Minibinder mutations at the surface of a cellulose synthase

The target was cellulose synthase from Gammaproteobacteria, possibly a single domain of it.

Target sequence: MDILLPHQSRNLEYYRGRQCNKQWRDFLSVLLDELDSNVGANEVQAFFSVLGTKLASRWPLSEQSTLEGLELEANTIWNELDWGWCQFKVESAAITIIHDDWPNPDYGKETLWSLAFSALLQGIYTSWLREQGGDTVVDVRITENTKGKPLKLMYGG

Starting binder: MAADYSEEDLNMSDEEVDRRLEEAARDPSDTAEARLYRFLAQFRHGDELARILAEEAYRGLRARFRAR

Predicted structure:
Amino acid sequence: MDILLPHQSRNLEYYRGRQCNKQWRDFLSVLLDELDSNVGANEVQAFFSVLGTKLASRWPLSEQSTLEGLELEANTIWNELDWGWCQFKVESAAITIIHDDWPNPDYGKETLWSLAFSALLQGIYTSWLREQGGDTVVDVRITENTKGKPLKLMYGG
Amino acid sequence: MAADYSEEDLNMSDEEVDRRLEEAARDPSDTAEARLYRFLAQFRHGDELARILAEEAYRGLRARFRAR
């Protein structure tokens, strides 16, 4: 039970940037550059969304009877990956998902990265919620992806 | 969007993905597709997340762009 590791808690932005120096960050950056150079932004989004659905199959959430339990399961995975955190809320018969603090590259392509990574998360959340008994033809939708604000998504409604 | 992806390729077995990435590592072709597959092949033995991402990206690229 570590209260906090000193280097992980003193400057979260700094430490998150350094943690993103793992091989997977380099991989996604190159993949994203190659896709962007060859196809349009809608195709990049579609590809990363499909990639997300495949990743969700590798990281299934256990079946949960409450939204709070589901949120805890999802956040356990995000913590293991260092991909930020999420909150689930019920609003008007839909589930609103808030996600923030995912890794962000230090250089020059923040808009493209945000486009791709938010699509990746959209695919993951779609797969997870469908597997919890949701409608198999309804996708999670991104409803807000504005710099300086958490990512917002919605399932159902 | 997802309808434009080959279900057969998205569900390619792990053994087939590994075999094809091994072949791609040796393919000297200078097309964008071949260069990308060789890049993916570099991560076959990388850290676990990089390897998983490379494998799933390979499936996705084959599923969407195989005929190009």
């Amino acid at each position: 039970m570590d209260i906090l590791l000193p280097h992980q808690s003193r400057n979260l932005e700094y430490y998150r940037g350094r943690q993103c120096n793992k091989q997977w960050r380099d991989f996604l950056s190159v993949l994203l550059d190659e896709l962007d150079s060859n196809v349009g932004a809608n195709e990049v989004q579609a590809f990363f969304s499909v990639l997300g659905t495949k990743l969700a199959s590798r990281w299934p959430l256990s079946e949960q009877s409450t939204l709070e339990g589901l949120e805890l399961e999802a956040n356990t995975i995000w913590n293991e990956l260092d991909w930020g955190w999420c909150q689930f809320k019920v609003e008007s018969a839909a589930i609103t998902i808030i996600h923030d603090d995912w890794p962000n590259p230090d250089y020059g392509k923040e808009t493209l990265w945000s486009l791709a990574f938010s699509a990746l998360l959209q695919g993951i959340y779609t797969s997870w919620l469908r597997e919890q008994g949701g409608d198999t033809v309804v996708d999670v939708r991104i409803t807000e992806n504005t710099k300086g604000k958490p990512l917002k998504l919605m399932y159902g409604g | 969007m997802a309808a434009d992806y080959s279900e057969e390729d998205l569900n390619m077995s792990d053994e087939e993905v590994d075999r094809r990435l091994e072949e791609a590592a040796r393919d000297p072709s200078d097309t964008a597709e071949a260069r990308l597959y060789r890049f993916l092949a570099q991560f076959r033995h990388g850290d676990e997340l990089a390897r998983i991402l490379a494998e799933e990206a390979y499936r996705g690229l084959r599923a969407r762009f195989r005929a190009r």

Every structure and change in binding described here came from a computer model's predictions, and none from experiment.

Step 1. We begin with p.Phe39Met and p.Asp47Glu. In the binder's third helix, Phe39 had rested on the target's Phe27 and Val30, while loop residue Asp47 had made a backbone hydrogen bond to the target's Gln23. Predicted affinity decreased sharply. The model could not place the variant reliably, and either mutation could have been responsible. The starting design remained the template, the best design so far.

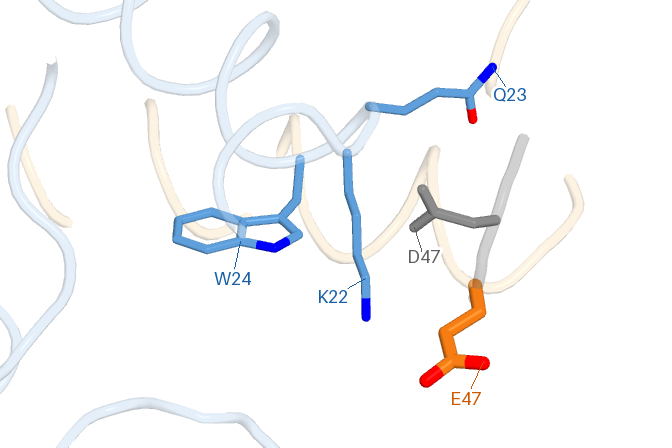
Binder mutation p.Asp47Glu overlaid on the template's pose near Lys22, Gln23 and Trp24, with the old side chain gray, the new one orange and target residues blue. Here and below, any dashes link polar atoms that lie close in one sampled model; the text goes by what most predictions agree on, which may be fewer bonds.

Step 2. Next came p.Phe43Tyr and p.Leu61Ala. Phe43, in helix 3, had touched the target's Gln23 and Phe27, and Leu61, in helix 4, its Phe47. The pair ranked higher and became the template. Tyr43 held on to Phe27, Ala61 still reached Phe47, and binder Ala57 joined it there, although binder Leu36 left the target's Glu34. Perhaps the smaller residue let helix 4 settle closer, but the mutations were not tested separately.

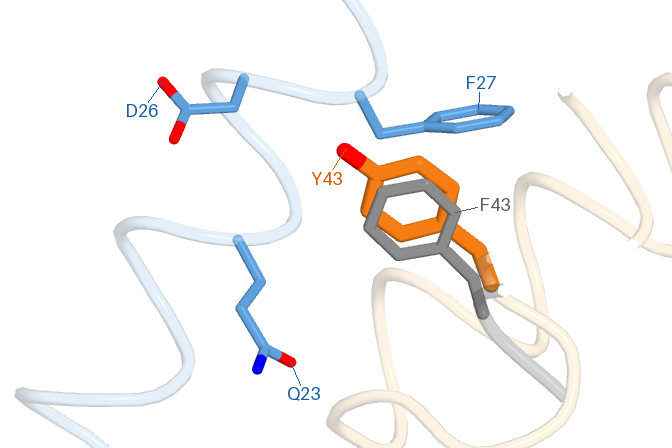
Binder mutation p.Phe43Tyr beside the target's Gln23, Asp26 and Phe27.

Step 3. The mutation p.Leu49Gln changed a helix 4 leucine nestled among the target's Trp24, Trp59, Leu81 and Trp83. It was predicted to destabilize the complex severely, and the template stood. No dependable pose emerged, probably because a polar amide gives up its hydrogen bonds to water with little compensation in such a greasy pocket.

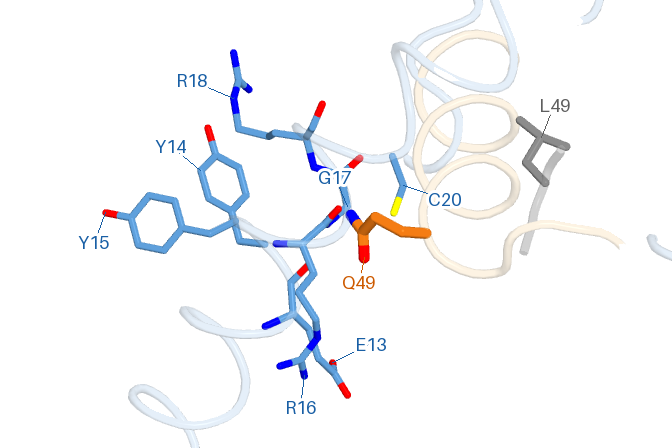
Binder mutation p.Leu49Gln overlaid on the template's pose, with target residues Glu13 to Arg18 and Cys20.

Step 4. Here p.Leu49Phe put a ring in place of that same pocket leucine. It came with p.Glu56Asp, which shortened a helix 4 residue that lay against the target's Lys54 and formed a salt bridge with its Arg58. The variant ranked far lower and was dropped. Its placement was uncertain. The ring may have fitted poorly, or aspartate may have fallen short of Arg58.

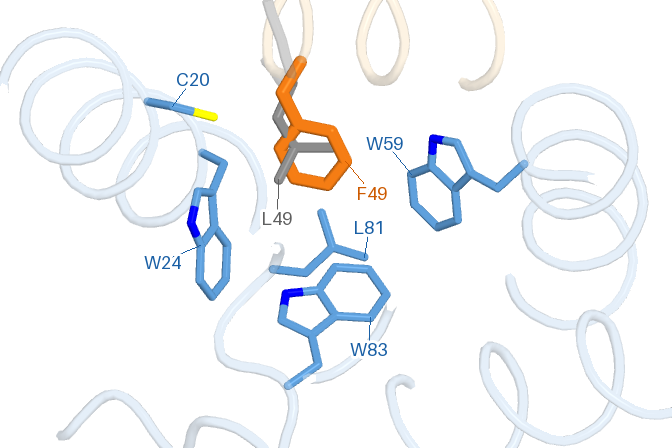
Binder mutation p.Leu49Phe with the target's Trp24, Trp59, Leu81 and Trp83.

Step 5. With p.Tyr5His we move to the binder's N-terminal loop, where Tyr5 had lain on the target's Phe47 and Val50 and hydrogen bonded to the Phe47 backbone. Predicted affinity decreased steeply, so tyrosine stayed. His5 made no lasting contact with the target. The shorter, more polar ring presumably could not supply both the packing and the hydrogen bond.

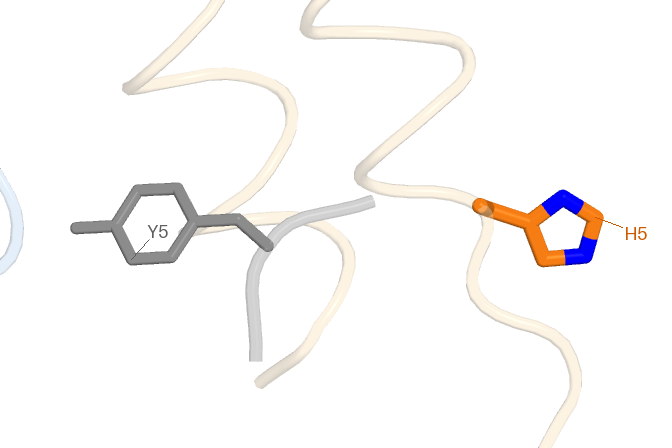
Binder mutation p.Tyr5His, with the earlier binder overlaid on the new pose.

Step 6. The same tyrosine was replaced in p.Tyr5Leu, together with p.Gly60Arg at a helix 4 glycine that only grazed the target's Phe47. These were predicted to destabilize the complex greatly, and neither was kept. The model found no convincing arrangement. Leucine lacks the tyrosine hydroxyl, and arginine brings a charge toward a nonpolar surface, so both were plausible causes.

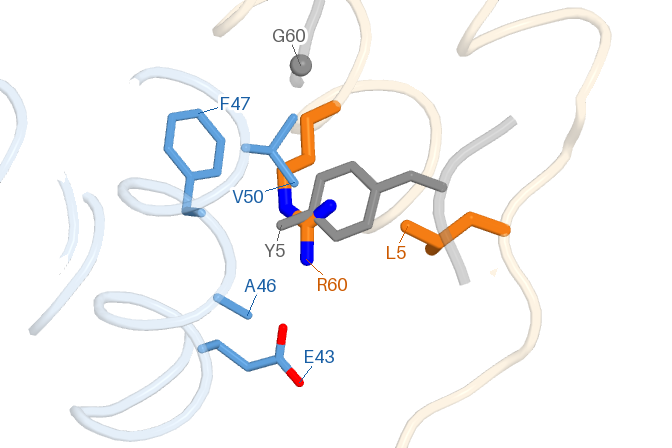
Binder mutations p.Gly60Arg and p.Tyr5Leu with the target's Glu43, Ala46, Phe47 and Val50.

Step 7. Now consider p.Ala50Leu and p.Phe65Leu, both in helix 4. Ala50 had sat against the target's Gln23 and Trp24, and Phe65 against its Leu35 and Val39. This variant ranked lower, leaving the template unchanged. Leu50 added the target's Phe27, but Leu65 only brushed Val39. Binder Asp47 lost its hydrogen bond, and binder Leu49 and Leu53 lost the target's Trp83 and Leu28, respectively. Extra bulk at position 50 may have propped the helix away.

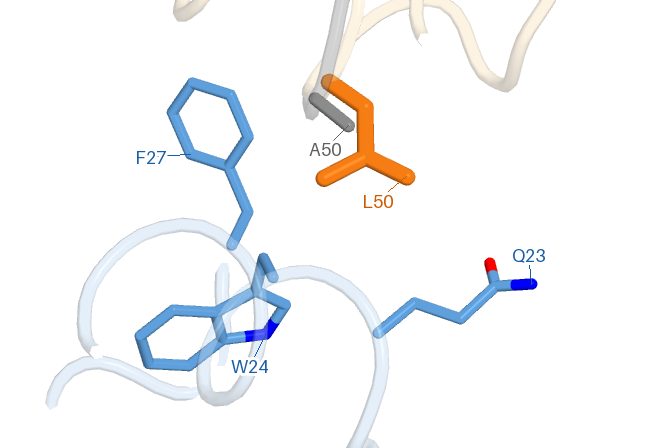
Binder mutation p.Ala50Leu against the target's Gln23, Trp24 and Phe27.

Step 8. This step combined p.Asp47Leu with p.Phe65Tyr. Asp47 had touched the target's Cys20 besides bonding to its Gln23, and Phe65 had covered its Leu35 and Val39. A large decrease in predicted affinity followed, and the pair was discarded. No trustworthy pose was available to explain it. Aspartate often steadies the start of a helix, so its removal was one candidate, and the hydroxyl added near nonpolar residues was another.

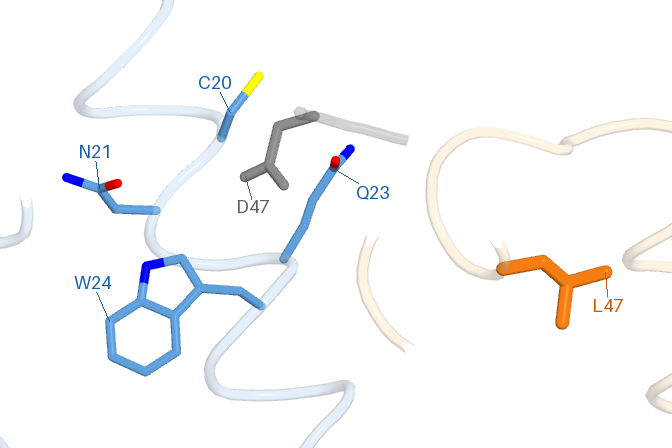
Binder mutation p.Asp47Leu overlaid on the template's pose near the target's Cys20, Asn21, Gln23 and Trp24.

Step 9. Tryptophans entered helix 4 through p.Ala50Trp and p.Glu56Trp. The alanine had faced the target's Gln23 and Trp24, and the glutamate its Lys54 and Arg58. The variant ranked far below the template and went no further. Its position was unresolved. Crowding at position 50 would agree with step 7, though removing the salt bridge could also account for the result.

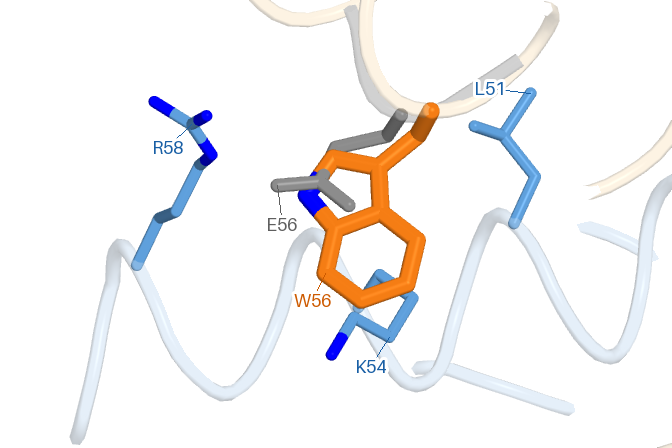
Binder mutation p.Glu56Trp overlaid on the template's pose beside the target's Leu51, Lys54 and Arg58.

Step 10. Then p.Leu36Ala trimmed a helix 3 leucine that made only glancing contact with the target's Leu31. Predicted affinity decreased dramatically, and leucine was retained. The model no longer settled on a pose. So faint a contact does not explain this, and Leu36 may instead have supported the binder's own fold.

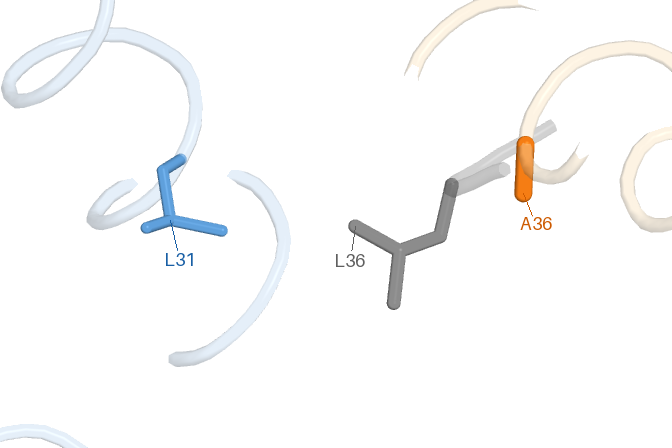
Binder mutation p.Leu36Ala overlaid on the template's pose next to the target's Leu31.

Step 11. In this variant p.Leu49Gln, at the target's tryptophan pocket, was paired with p.Ala61Leu, which restored the original residue facing the target's Phe47. The combination was predicted to destabilize the complex strongly and was set aside. Again there was no reliable placement. Glutamine alone had done the same in step 3, so we learned little about position 61.

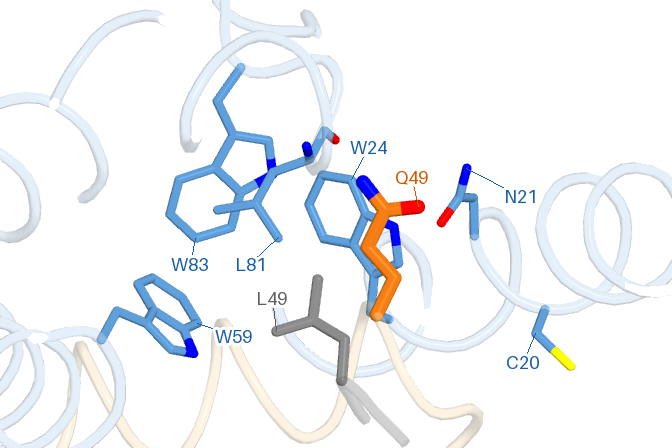
Binder mutation p.Leu49Gln overlaid on the template's pose among the target's Trp24, Trp59, Leu81 and Trp83.

Step 12. The mutation p.Phe39Asn replaced a helix 3 ring that, in this template, spanned the target's Phe27, Val30 and Leu31. It ranked much lower, and the template held. No credible complex was modelled. Asparagine is polar and forms helices poorly, and either property could have mattered beside this hydrophobic patch.

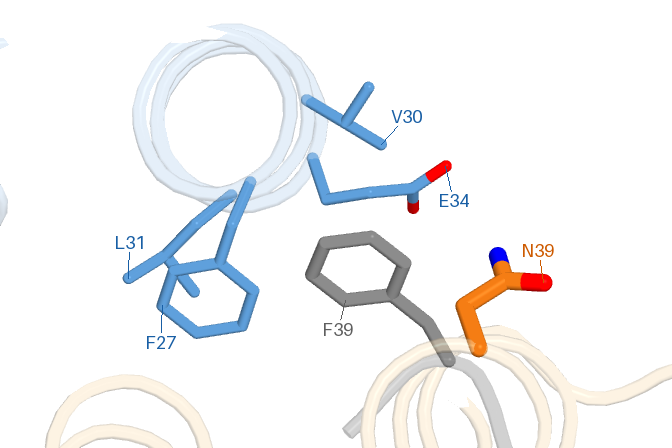
Binder mutation p.Phe39Asn overlaid on the template's pose near the target's Phe27, Val30, Leu31 and Glu34.

Step 13. With p.Gly60Val, a branched side chain appeared where helix 4 had scarcely met the target's Phe47. Predicted affinity increased, and this became the template. Val60 fitted against the target's Phe47, Val50 and Leu51. Binder Glu56 gained the target's Leu55, while binder Leu49 slipped from its Trp83. Valine probably filled a nonpolar gap, one that the long, charged arginine of step 6 was ill suited to.

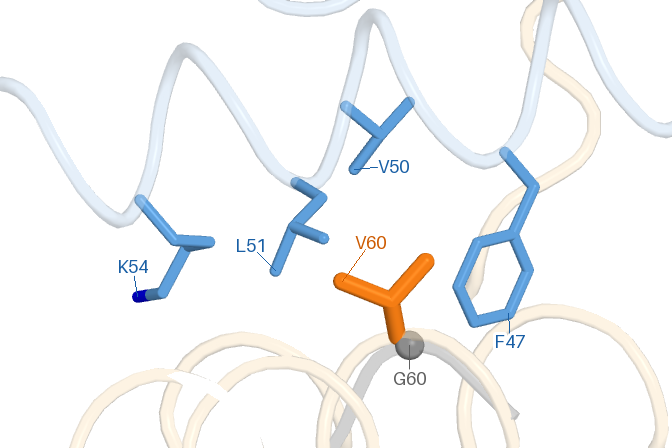
Binder mutation p.Gly60Val with the target's Phe47, Val50, Leu51 and Lys54.

Step 14. We turn to p.Phe39Ala and p.Arg64Tyr. Phe39 had covered the target's Phe27, Val30 and Leu31, and Arg64, in helix 4, had formed a salt bridge with its Glu43. Together they were predicted to stabilize the complex, and both were carried forward. Ala39 only skimmed the target's Val30 and Glu34, while Tyr64 leaned on its Val39. Binder Ala32, Leu36 and Tyr43 gained the target's Asn38, Glu34 and Asp26, respectively. A small, helix-friendly residue may have let helix 3 move closer, as methionine and asparagine might not have, but Tyr64 could equally have driven the gain.

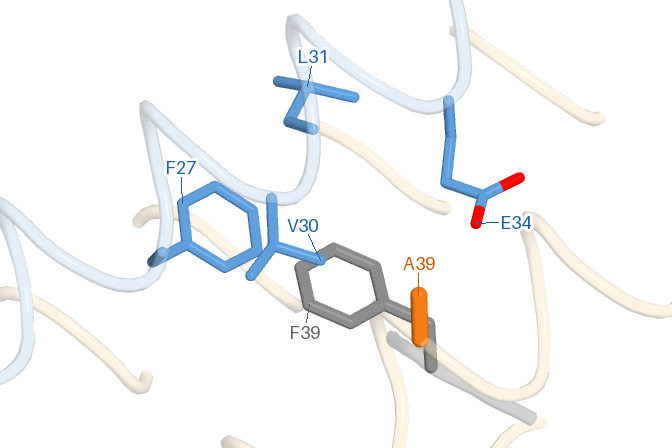
Binder mutation p.Phe39Ala facing the target's Phe27, Val30, Leu31 and Glu34.

Step 15. The next mutations were p.Leu36Gln and p.Arg59Thr. Leu36 now rested on the target's Glu34, and Arg59, in helix 4, sat near the like charge of its Arg58. Predicted affinity decreased heavily, so both were rejected. The pose was undetermined. Any relief of repulsion was apparently outweighed, and step 10 made the loss of leucine the likelier cause, without proving it.

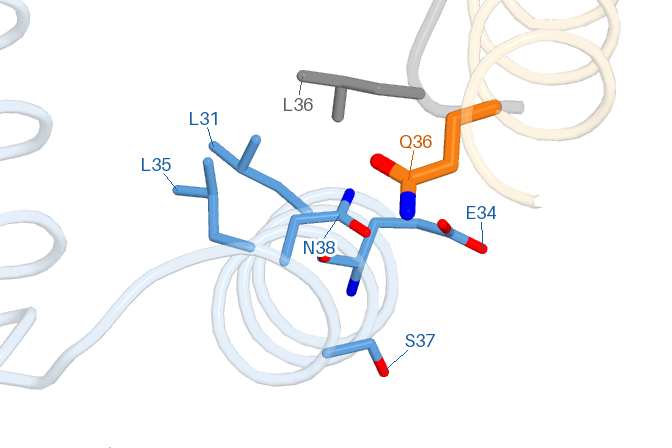
Binder mutation p.Leu36Gln overlaid on the template's pose near the target's Leu31, Glu34, Leu35 and Asn38.

Step 16. In p.Ala54Val, a helix 4 alanine lying against the target's Phe27 was enlarged. Predicted affinity was essentially unchanged, and the template kept its alanine. Val54 touched the same ring and nothing new, suggesting room for a little more hydrocarbon but no reward for it.

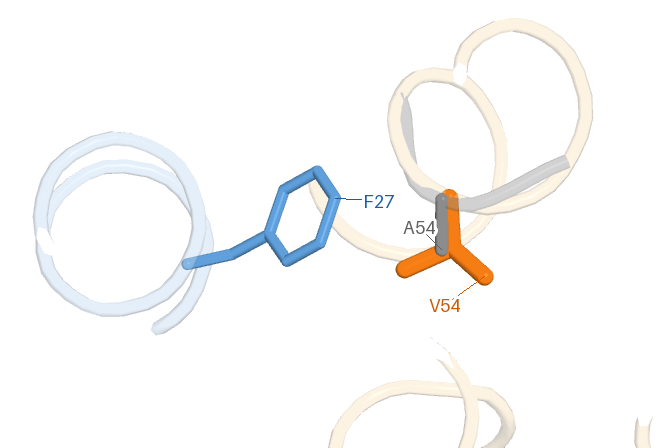
Binder mutation p.Ala54Val beside the target's Phe27.

Step 17. Here p.Tyr5Thr accompanied p.Leu53Phe. Tyr5 had bonded to the target's Phe47 backbone and touched its Val50, while Leu53, in helix 4, had sat among its Trp24, Phe27, Leu28 and Leu55. The variant ranked far lower and was not adopted. Phe53 additionally reached the target's Leu31, Leu51 and Trp83, and salt bridges formed from binder Arg35 and Glu56 to the target's Glu34 and Lys54. However, Thr5 had no steady partner, and binder Tyr43 and Asp47 let go of the target's Asp26 and Gln23. Losing Tyr5 could have sufficed, as in step 5, so the effect of Phe53 remained unknown.

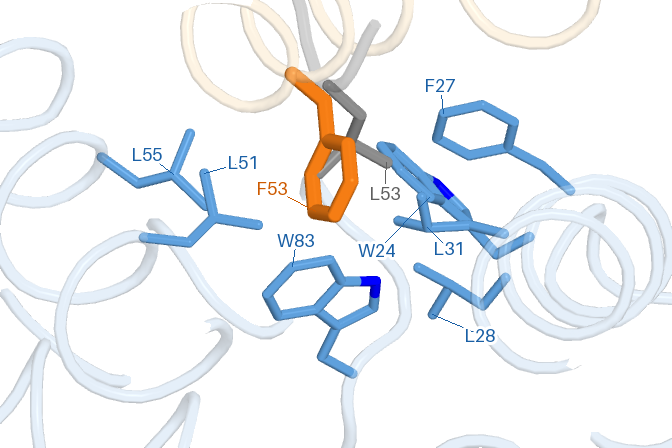
Binder mutation p.Leu53Phe amid the target's Trp24, Phe27, Leu28, Leu31, Leu51, Leu55 and Trp83.

Step 18. Both p.Glu56Tyr and p.Ala57Met added bulk to helix 4. Glu56 had lain along the target's Lys54, Leu55 and Arg58, pairing with the arginine, and Ala57 had touched its Phe27. The pair was predicted to destabilize the complex profoundly and was abandoned. The model gave no firm placement. A lost salt bridge, crowding at position 57, or both may have been responsible.

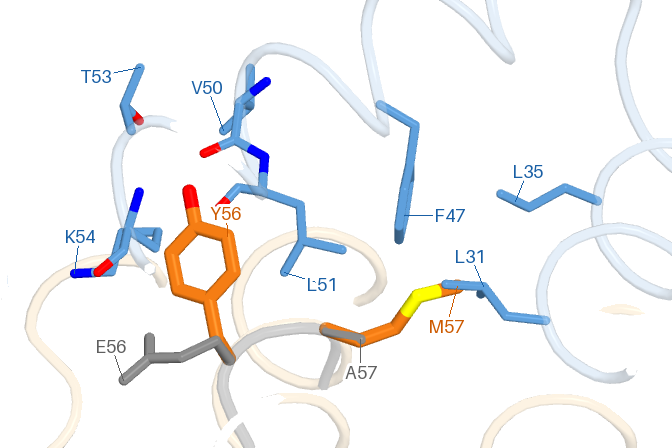
Binder mutations p.Glu56Tyr and p.Ala57Met overlaid on the template's pose, with target residues including Leu31, Phe47, Leu51 and Lys54.

Step 19. The mutation p.Ala54Ser added a hydroxyl to the alanine facing the target's Phe27. Predicted affinity decreased sharply, and alanine stayed. Ser54 still touched the ring, but binder Leu53 lost the target's Trp24. That modest rearrangement hardly explains so large an effect. Since the bigger valine was tolerated, polarity was a likelier problem than size.

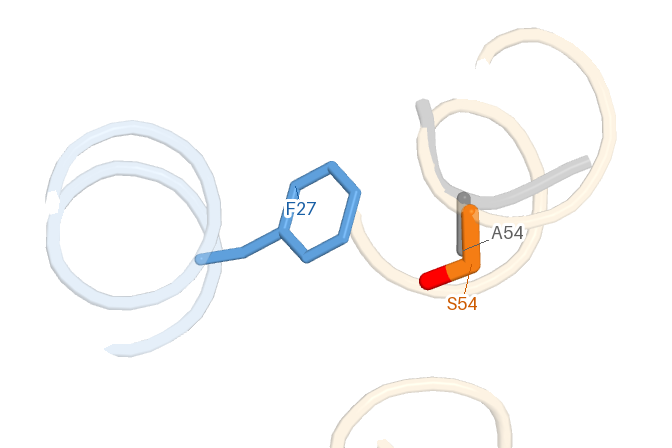
Binder mutation p.Ala54Ser next to the target's Phe27.

The best design was the template from step 14, carrying p.Phe39Ala, p.Phe43Tyr, p.Gly60Val, p.Leu61Ala and p.Arg64Tyr. It ranked far higher than the start, and its interface was predicted with confidence.

Final binder: MAADYSEEDLNMSDEEVDRRLEEAARDPSDTAEARLYRALAQYRHGDELARILAEEAYRVARAYFRAR

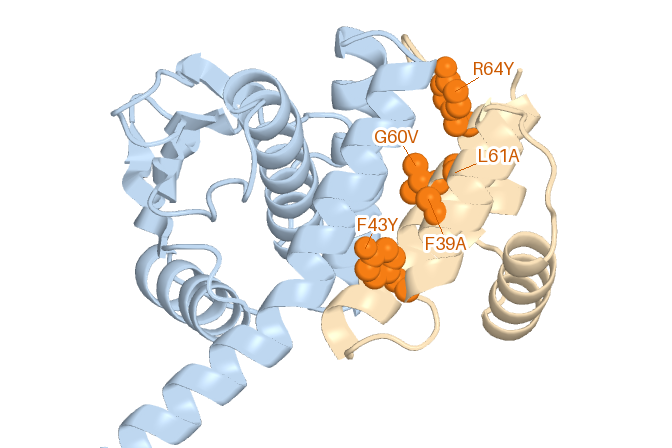
The final complex, with the target pale blue, the binder pale orange and the side chains that differ from the start as orange spheres.

So what did this target want? The predictions favored a largely nonpolar face on helix 4, with Leu49 in the target's tryptophan pocket, Leu53 against its Trp24, Phe27, Leu28 and Leu55, and Val60 against its Phe47, Val50 and Leu51. Binder position 54 suited alanine or valine. Alanine also appeared preferable at 50, 57 and 61, though only paired mutations tested this.

Around that core, the predictions favored keeping binder Tyr5 for its ring and hydrogen bond, Leu36 despite its sparse contacts and, less certainly, Asp47 beside the target's Gln23 and Glu56 opposite its Arg58. Binder Ala39, Tyr43 and Tyr64 belonged to higher-ranking pairs, with their individual contributions unknown. The changes to avoid, by these predictions, were polar side chains at binder positions 39, 49 and 54, shorter residues in place of Tyr5 or Leu36, and probably added bulk where helix 4 already lay snugly against the target.